# Mutating an antibody Fv against a bacterial toxin

The starting design was an antibody Fv modelled against a bacterial toxin, or possibly one domain of it.

Target sequence: MGSGNSGFFKNTKGALKPEHLLYELIKSDVKFNKEDVLMITKAKNNKIVWLEKGNNLSGLQHIINRHGNQFLAKGITKEDLPVFLKTTIENGKIIGKQGKFNSQPRIIYEVNYNGKVVKVAITISDNGYIVGANPK

Starting Fv: VH: EVQLVQSGAEVKKPGASVKVSCKASGYGFDTINYHWVRQAPGQGLEWIGGINPFFNIIFYRRKFQGRVTMTADTSTSTVYMELSSLRSEDTAVYYCARNADGYYSFAYWGQGTLVTVSS VL: DVQVTQSPSSLSASVGDRVTITCRSSESLLSPEGYELLSWYLHKPGKAPQLLIYEASNRASGVPDRFSGSGSGTDFTLTISSLQPEDFATYYCQQHYTNLATFGQGTKVEIK

Structure prediction before any mutation:
Amino acid sequence: MGSGNSGFFKNTKGALKPEHLLYELIKSDVKFNKEDVLMITKAKNNKIVWLEKGNNLSGLQHIINRHGNQFLAKGITKEDLPVFLKTTIENGKIIGKQGKFNSQPRIIYEVNYNGKVVKVAITISDNGYIVGANPK
Amino acid sequence: EVQLVQSGAEVKKPGASVKVSCKASGYGFDTINYHWVRQAPGQGLEWIGGINPFFNIIFYRRKFQGRVTMTADTSTSTVYMELSSLRSEDTAVYYCARNADGYYSFAYWGQGTLVTVSS
Amino acid sequence: DVQVTQSPSSLSASVGDRVTITCRSSESLLSPEGYELLSWYLHKPGKAPQLLIYEASNRASGVPDRFSGSGSGTDFTLTISSLQPEDFATYYCQQHYTNLATFGQGTKVEIK
């Protein structure tokens, strides 16, 4: 399989998809589309969390289509989104939760990104898949 | 403002191919799904497939699998649909369409391209 | 694949009548984030289709308030509260639950 760049995203092994986390995800028996993975990280509770290209329902396509202009208004381009979400999940301060969306938690983060404080809600499924995200 | 401008009408013989273009203007060309829909005389709207140019994700209705090819050219903001092995039943008006900003309905439509297949 | 089926296939009505068109999906169209992934369109001969309703119940920009959508899960309804002469058209529901964006077979509304 070739270099795998999807135009704007850098899929470097050390930056967005650390080899040890990808291996851990593979071994967990969680179903996922390996070829579509754009970012893998750990949430503060030590669970693997990952972002895929997705579709209309969930993932990066969903986030961009529904909220891309809202993120852009906060200075976060579509090219930034994988890194922004990784940074937020790893370093952001959890300031709340919204439980209204089925049983999947919608976690509200506050994060300093490029000198601006940004609030963002991230919906993560029970298995660690990033369903959606929107700025607050 | 988003506009979709399609290439002109085509007359083709059975067995030939046709390639219809759809040039988009406005922002967000490469990250939004574009779709092709046709209507044959006396028939309803029929979704053919779609493409996301940014992710290069292409999805076809099963009926058209093997006969349709969809491509995008980001440098010209143009999506294409090529339909091969044409039959008289492929005579239709072909529309391109684009998802809305913020939801998945087809908010923007091209003017339509009549493709006539006749012997 | 998700299929959507409209009822009726055609109907005739007078100006001022209330018209109801139904759309049934083979699977729930409720997304993980709570959106109903169903749209309604109007199509007249010689013109491009026009979006009427998105996410089951929201009117698209510029659509008159006599058009309304309702329903959830698998059962959806388009209502025209007082039919006008310009409403003679074929109406389509469309599902967006996956990347496969299939249409119902259409409902032709004829003005008596």

Structures and binding effects were computed, not measured, with a model scoring each interface. Numbering is sequential along each chain; binder residues are marked VH or VL, and all others belong to the target.

CDR-H2 placed VH F54 against target F8, F9 and K78, and VH F55 against K53, L60, Q61 and I64. CDR-H3 hydrogen-bonded to the target helix carrying H62, N65 and R66. The light chain also engaged this helix and covered loop residues N56 and L57. Each trial began from the best design so far, called the parent sequence.

## Trial 1: VH F55L, VL Y35D and VL N99D

Predicted affinity rose with these mutations, and all were kept. In CDR-H2, VH L55 gave up contact with I64 but made a backbone hydrogen bond to K53. In CDR-L1, VL D35 replaced a hydrogen bond to the positively charged R66 with a salt bridge. In CDR-L3, VL D99 turned glancing contacts into packing against N55 and a hydrogen bond to the N56 backbone. Any of these could have contributed.

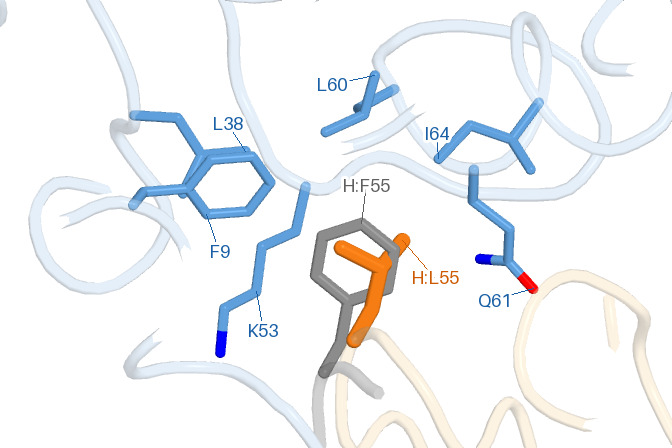
VH F55L, with the old side chain gray, the new one orange, and target residues including K53, L60, Q61 and I64 blue. These views use one predicted model apiece and draw its polar contacts as dashes; a bond that most other predictions lack is treated as absent in the text.

## Trial 2: VH I57D, VH F59L and VL D35E

This variant was far inferior by the score and could not be placed reliably. In the parent sequence, VH I57 lay against K53 and Q61, VH F59 grazed Q61, and VL D35 paired with R66. Lost hydrophobic packing or an overlong acidic side chain may have been responsible.

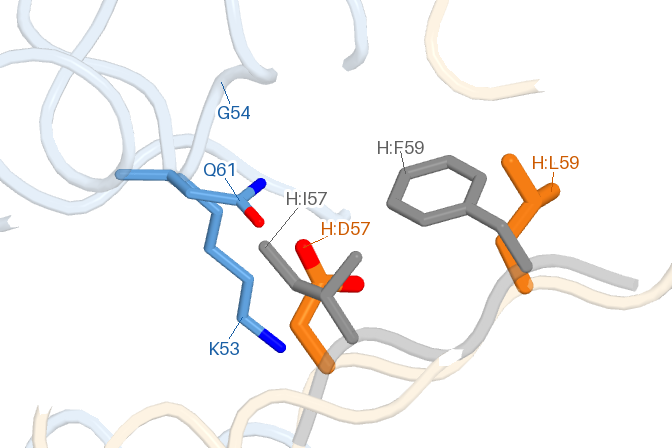
VH I57D and VH F59L beside target K53, G54 and Q61.

## Trial 3: VH I57L

VH I57L alone raised predicted affinity and joined the parent sequence. This CDR-H2 residue met K53 and Q61 both before and after, so the contacts did not explain the gain. Leucine branches farther from the backbone than isoleucine and perhaps fitted more comfortably.

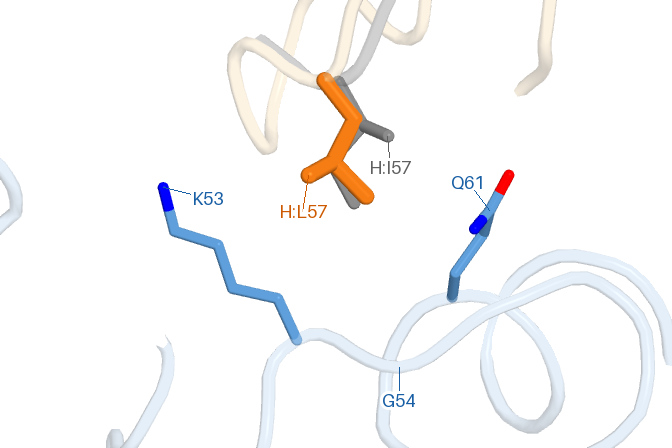
VH I57L beside target K53, G54 and Q61.

## Trial 4: VH N33I, VH D101V and VL N99D to proline (D99P)

The combination was superior by the score and was carried forward. In CDR-H1, VH I33 packed against Q61 where asparagine had hydrogen-bonded, and VH N52 took over as polar partner. This arrangement plausibly suited both the methylenes and the amide of the glutamine, although no mutation was isolated. VH V101 in CDR-H3 remained peripheral, near N65 and N69. VL P99 only brushed N55, and both it and VL T98 lacked the earlier hydrogen bonds to N56.

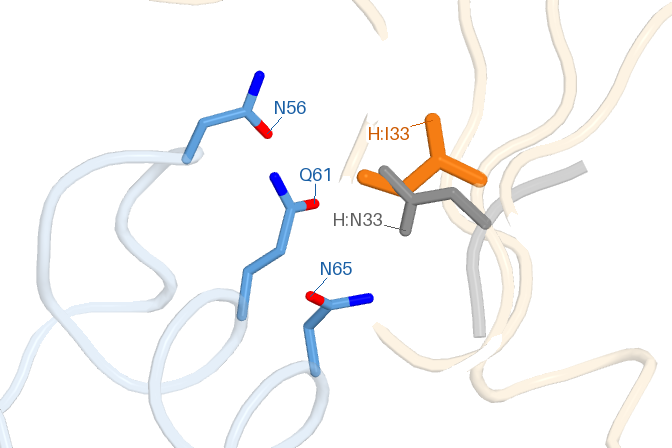
VH N33I with target N56, Q61 and N65.

## Trial 5: VH N56R, VH Y103N and VL P99D

Predicted affinity was essentially unchanged, and the parent sequence stood. VH R56 stayed at the fringe of the CDR-H2 contact, while VH N103 kept a backbone hydrogen bond to N65. VL D99 regained its contacts with target N55 and N56 and bonded to Q61, but VH T31 left I64 and K78. Gains and losses may have cancelled.

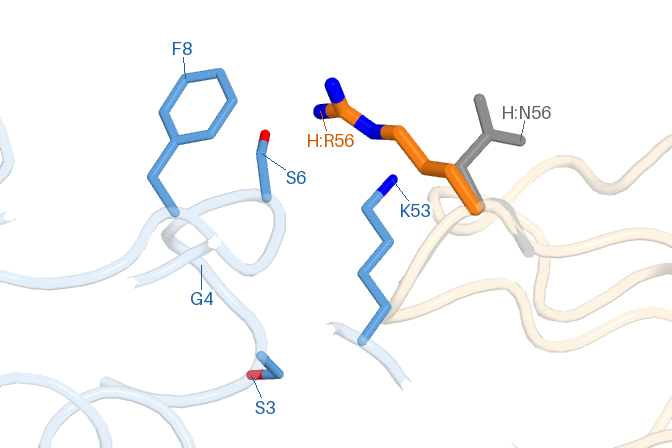
VH N56R near target S3, S6, F8 and K53.

## Trial 6: VH Y103N

On its own, VH Y103N scored about level with the parent sequence and was not kept. This CDR-H3 position bonded to N65 through its backbone with either residue, which probably made the aromatic ring dispensable.

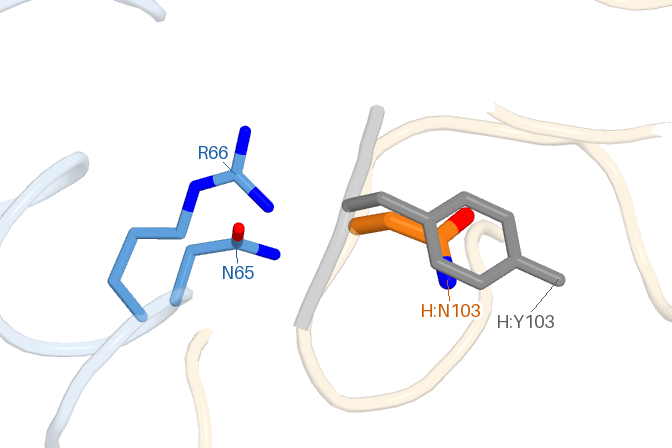
VH Y103N with target N65 and R66.

## Trial 7: VH T31D, VL S31D and VL P99N

Predicted affinity fell sharply, and the Fv shifted on the target. VH T31 in CDR-H1 had rested on I64 and K78, whereas aspartate found no stable partner. VL D31 in CDR-L1 grazed H67 instead of L57, and VL N99 lost the faint contact with N55. A charge beside hydrophobic I64 was one possible cause.

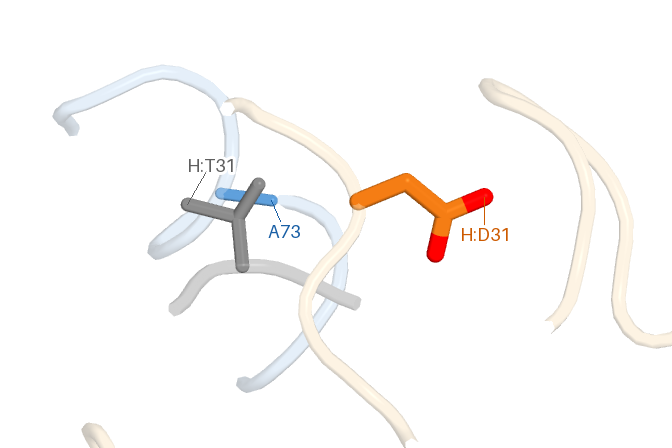
VH T31D with target A73, the two binders superimposed.

## Trial 8: VH F54Y

Adding a hydroxyl through VH F54Y lowered predicted affinity. Phenylalanine had nestled among F8, F9, I64, K78 and E79, and tyrosine kept all but F9. Because the mutation stood alone, it suggested a closely fitted site with little tolerance for a longer, more polar ring.

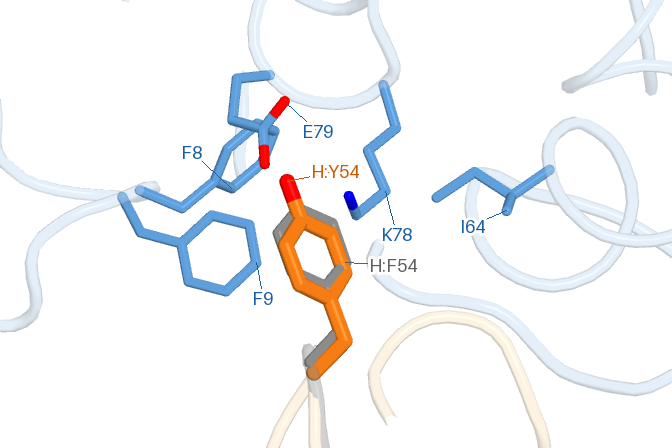
VH F54Y among target F8, F9, I64, K78 and E79.

## Trial 9: VH F54L, VL P32Q and VL Y97E

A large fall in predicted affinity followed these mutations. VH L54 reached only F8 and K78, apparently underfilling the site. In CDR-L1, VL Q32 abandoned the proline's packing against target L57. In CDR-L3, VL E97 still met that leucine but brought a charge beside it.

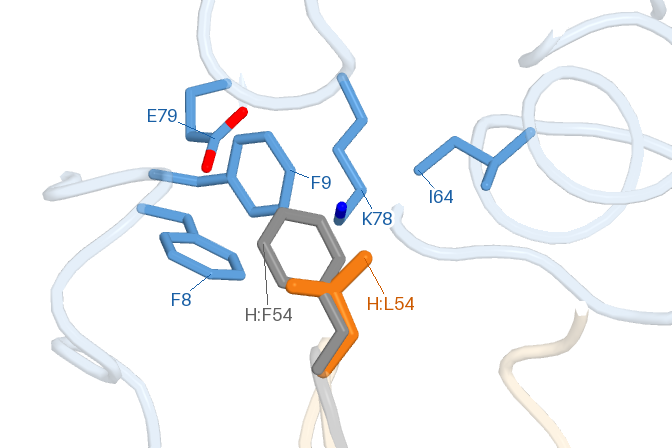
VH F54L among target F8, F9, I64, K78 and E79.

## Trial 10: VH G28S, VH I33D and VL H96F

By the score, this design was much inferior. VH S28 in CDR-H1 gained a faint contact with K78, and VL F96 in CDR-L3 added packing to its backbone bond with N56. VH D33 exchanged packing against Q61 for a hydrogen bond, while VH N52 lost its own. The cost of burying a carboxylate may have outweighed the new contacts.

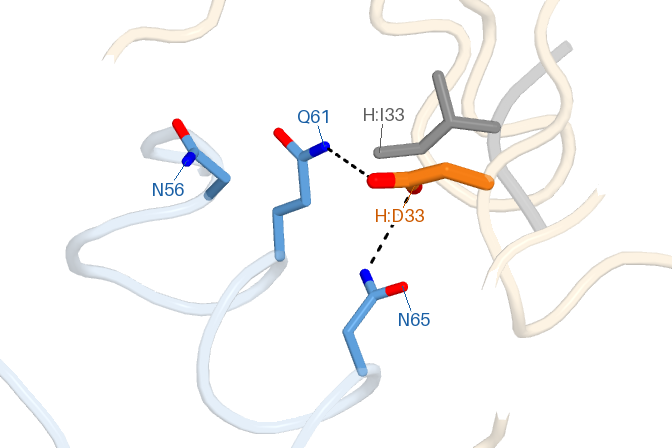
VH I33D with target N56, Q61 and N65.

## Trial 11: VL E55Y, VL H96S and VL Y97I

These mutations left predicted affinity about the same and were not adopted. VL Y55 in CDR-L2 forfeited a salt bridge to R66, perhaps tolerably because VL D35 supplied another. VL S96 preserved the backbone bond to N56, and VL I97 took over the tyrosine's nonpolar contact with target L57.

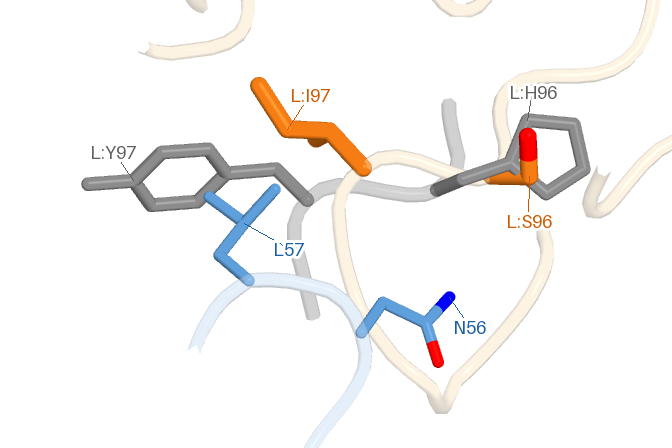
VL Y97I and VL H96S beside target N56 and L57.

## Trial 12: VH T31D, VH I33D and VL S31D

With these aspartates, predicted affinity fell steeply, and no dependable complex emerged. The replaced VH residues had packed against I64, K78 and Q61, and VL S31 had grazed target L57. Each mutation had already appeared in a much inferior variant, consistent with these surfaces disfavoring negative charge.

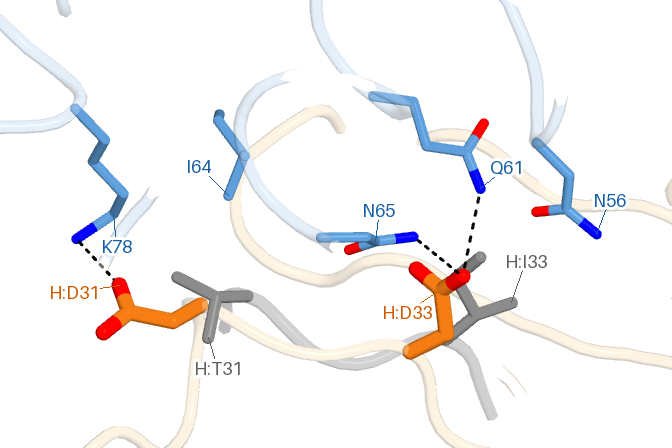
VH T31D and VH I33D with target residues including Q61, I64 and K78.

## Trial 13: VH L55F, VH V101D and VL H96Y

The variant proved far inferior by the score and sat differently on the target. The restored VH F55 touched I64 but lost K53, and VH D101 engaged N69 and Q70. VL Y96 lost the backbone bond to N56, while VH I33 and VH N52 both left Q61. The new contacts evidently did not compensate, though the cause of the shift was unresolved.

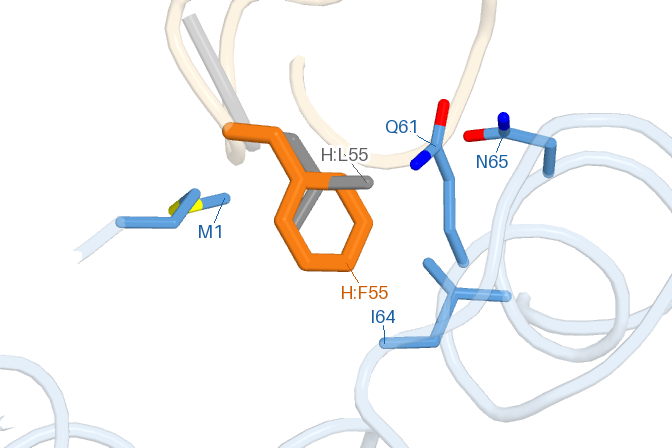
VH L55F with target Q61, I64 and N65, the two binders superimposed.

## Trial 14: VH L57F, VH Y103T and VL S31R

Predicted affinity fell greatly, leaving no trustworthy structure to inspect. VH Y103 had already tolerated asparagine, so suspicion rested more on the bulkier VH F57, where leucine had met K53, or on VL R31, which added positive charge near target L57 and R66.

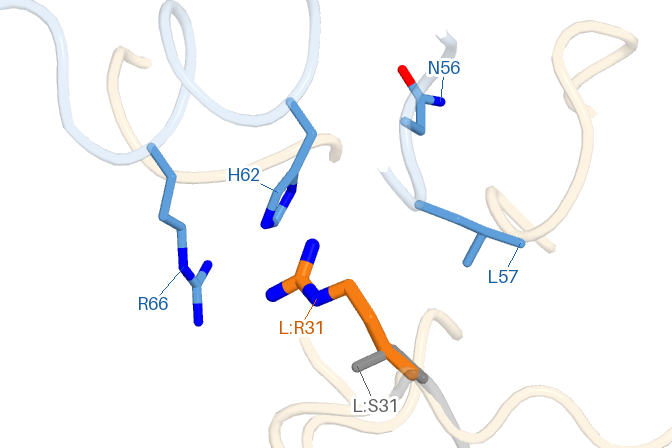
VL S31R near target N56, L57, H62 and R66.

## Trial 15: VH L55W, VL S31F and VL Y97V

This set scored far below the parent sequence, and its placement was uncertain. Tryptophan may have crowded the space VH L55 occupied against K53 and Q61. Enlarging VL S31 and shortening VL Y97 could also have disturbed the fit around target L57.

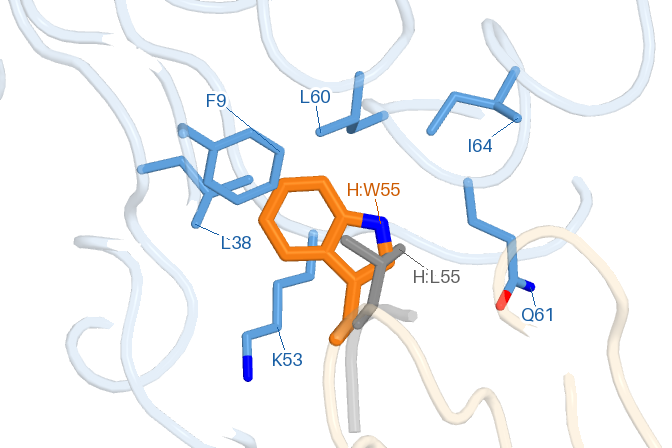
VH L55W overlaid on the parent complex, with target K53, L60, Q61 and I64.

## Trial 16: VH F54R, VL P32A and VL Y97H

These mutations caused a steep fall in predicted affinity, with no convincing binding mode. Arginine probably suited the hydrophobic site of VH F54 poorly, particularly beside K78. Both VL mutations also altered residues that had covered target L57.

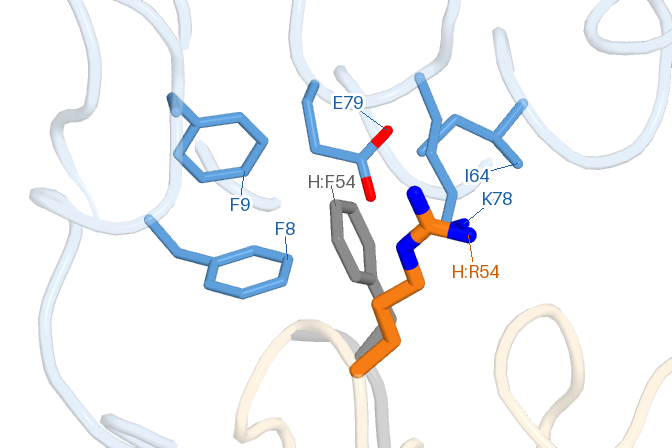
VH F54R overlaid on the parent complex, with target F8, F9, I64, K78 and E79.

## Trial 17: VH F54W, VL S31Q and VL P32L

The design was greatly inferior by the score. VH W54 retained the phenylalanine's partners and added L60. VL Q31 packed against target L57 and bonded to its backbone, whereas VL L32 left that residue. The added contacts did not explain the fall; crowding by tryptophan or loss of the rigid proline might have.

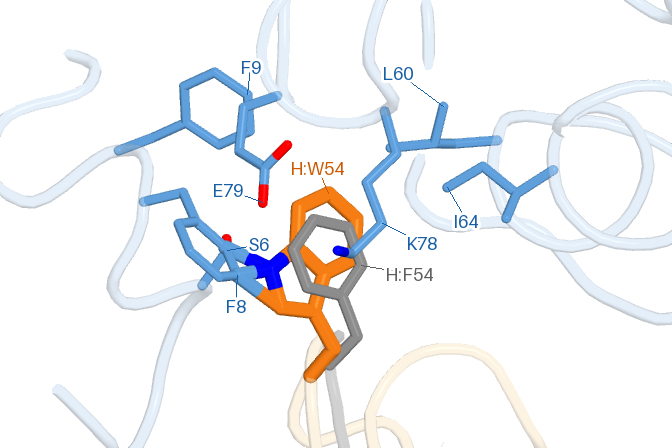
VH F54W among target F8, F9, L60, I64, K78 and E79.

## The resulting design

The best design came from trial 4 and carried VH N33I, F55L, I57L and D101V, with VL Y35D and N99P. It was far superior to the start by the score, although its interface was predicted with only moderate confidence.

Final Fv: VH: EVQLVQSGAEVKKPGASVKVSCKASGYGFDTIIYHWVRQAPGQGLEWIGGINPFLNLIFYRRKFQGRVTMTADTSTSTVYMELSSLRSEDTAVYYCARNAVGYYSFAYWGQGTLVTVSS VL: DVQVTQSPSSLSASVGDRVTITCRSSESLLSPEGDELLSWYLHKPGKAPQLLIYEASNRASGVPDRFSGSGSGTDFTLTISSLQPEDFATYYCQQHYTPLATFGQGTKVEIK

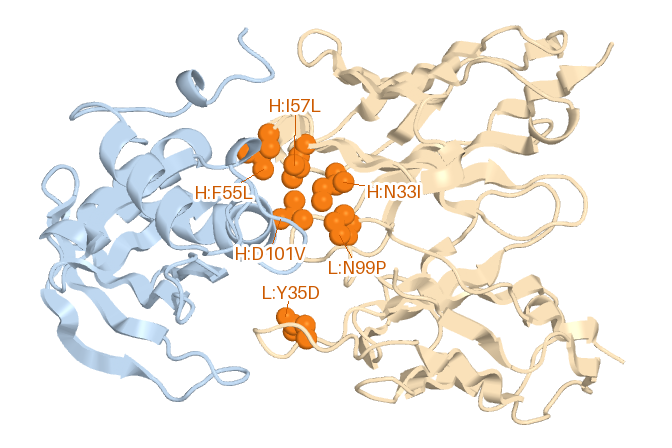
The final complex, with the target pale blue, the binder pale orange and the side chains that differ from the start as orange spheres.

## What the predictions favored

On the heavy chain, the predictions favored closely sized hydrophobic residues: phenylalanine at VH 54 against F8, F9 and I64, leucines at VH 55 and 57 against K53, and isoleucine at VH 33 against Q61, with VH N52 providing the hydrogen bond. Only the preferences at VH 54 and 57 were isolated by single mutations. VH T31 covered I64 and K78, while the unmutated VH D30, G102 and Y104 held K78, N65 and N56.

On the light chain, the favored design offered acidic residues to H62 and R66 through VL E33, D35 and E55, the last apparently replaceable. VL P32 and a large hydrophobic side chain at VL 97 covered target L57. Backbone contacts at VH 103 and VL 96 tolerated asparagine and serine, respectively.

The predictions argued against replacing VH F54. More tentatively, since these mutations came only in combinations, they disfavored aspartate at VH 31, 33 or 57, aromatic residues at VH 55 or 57, and changes to VL S31 or VL P32.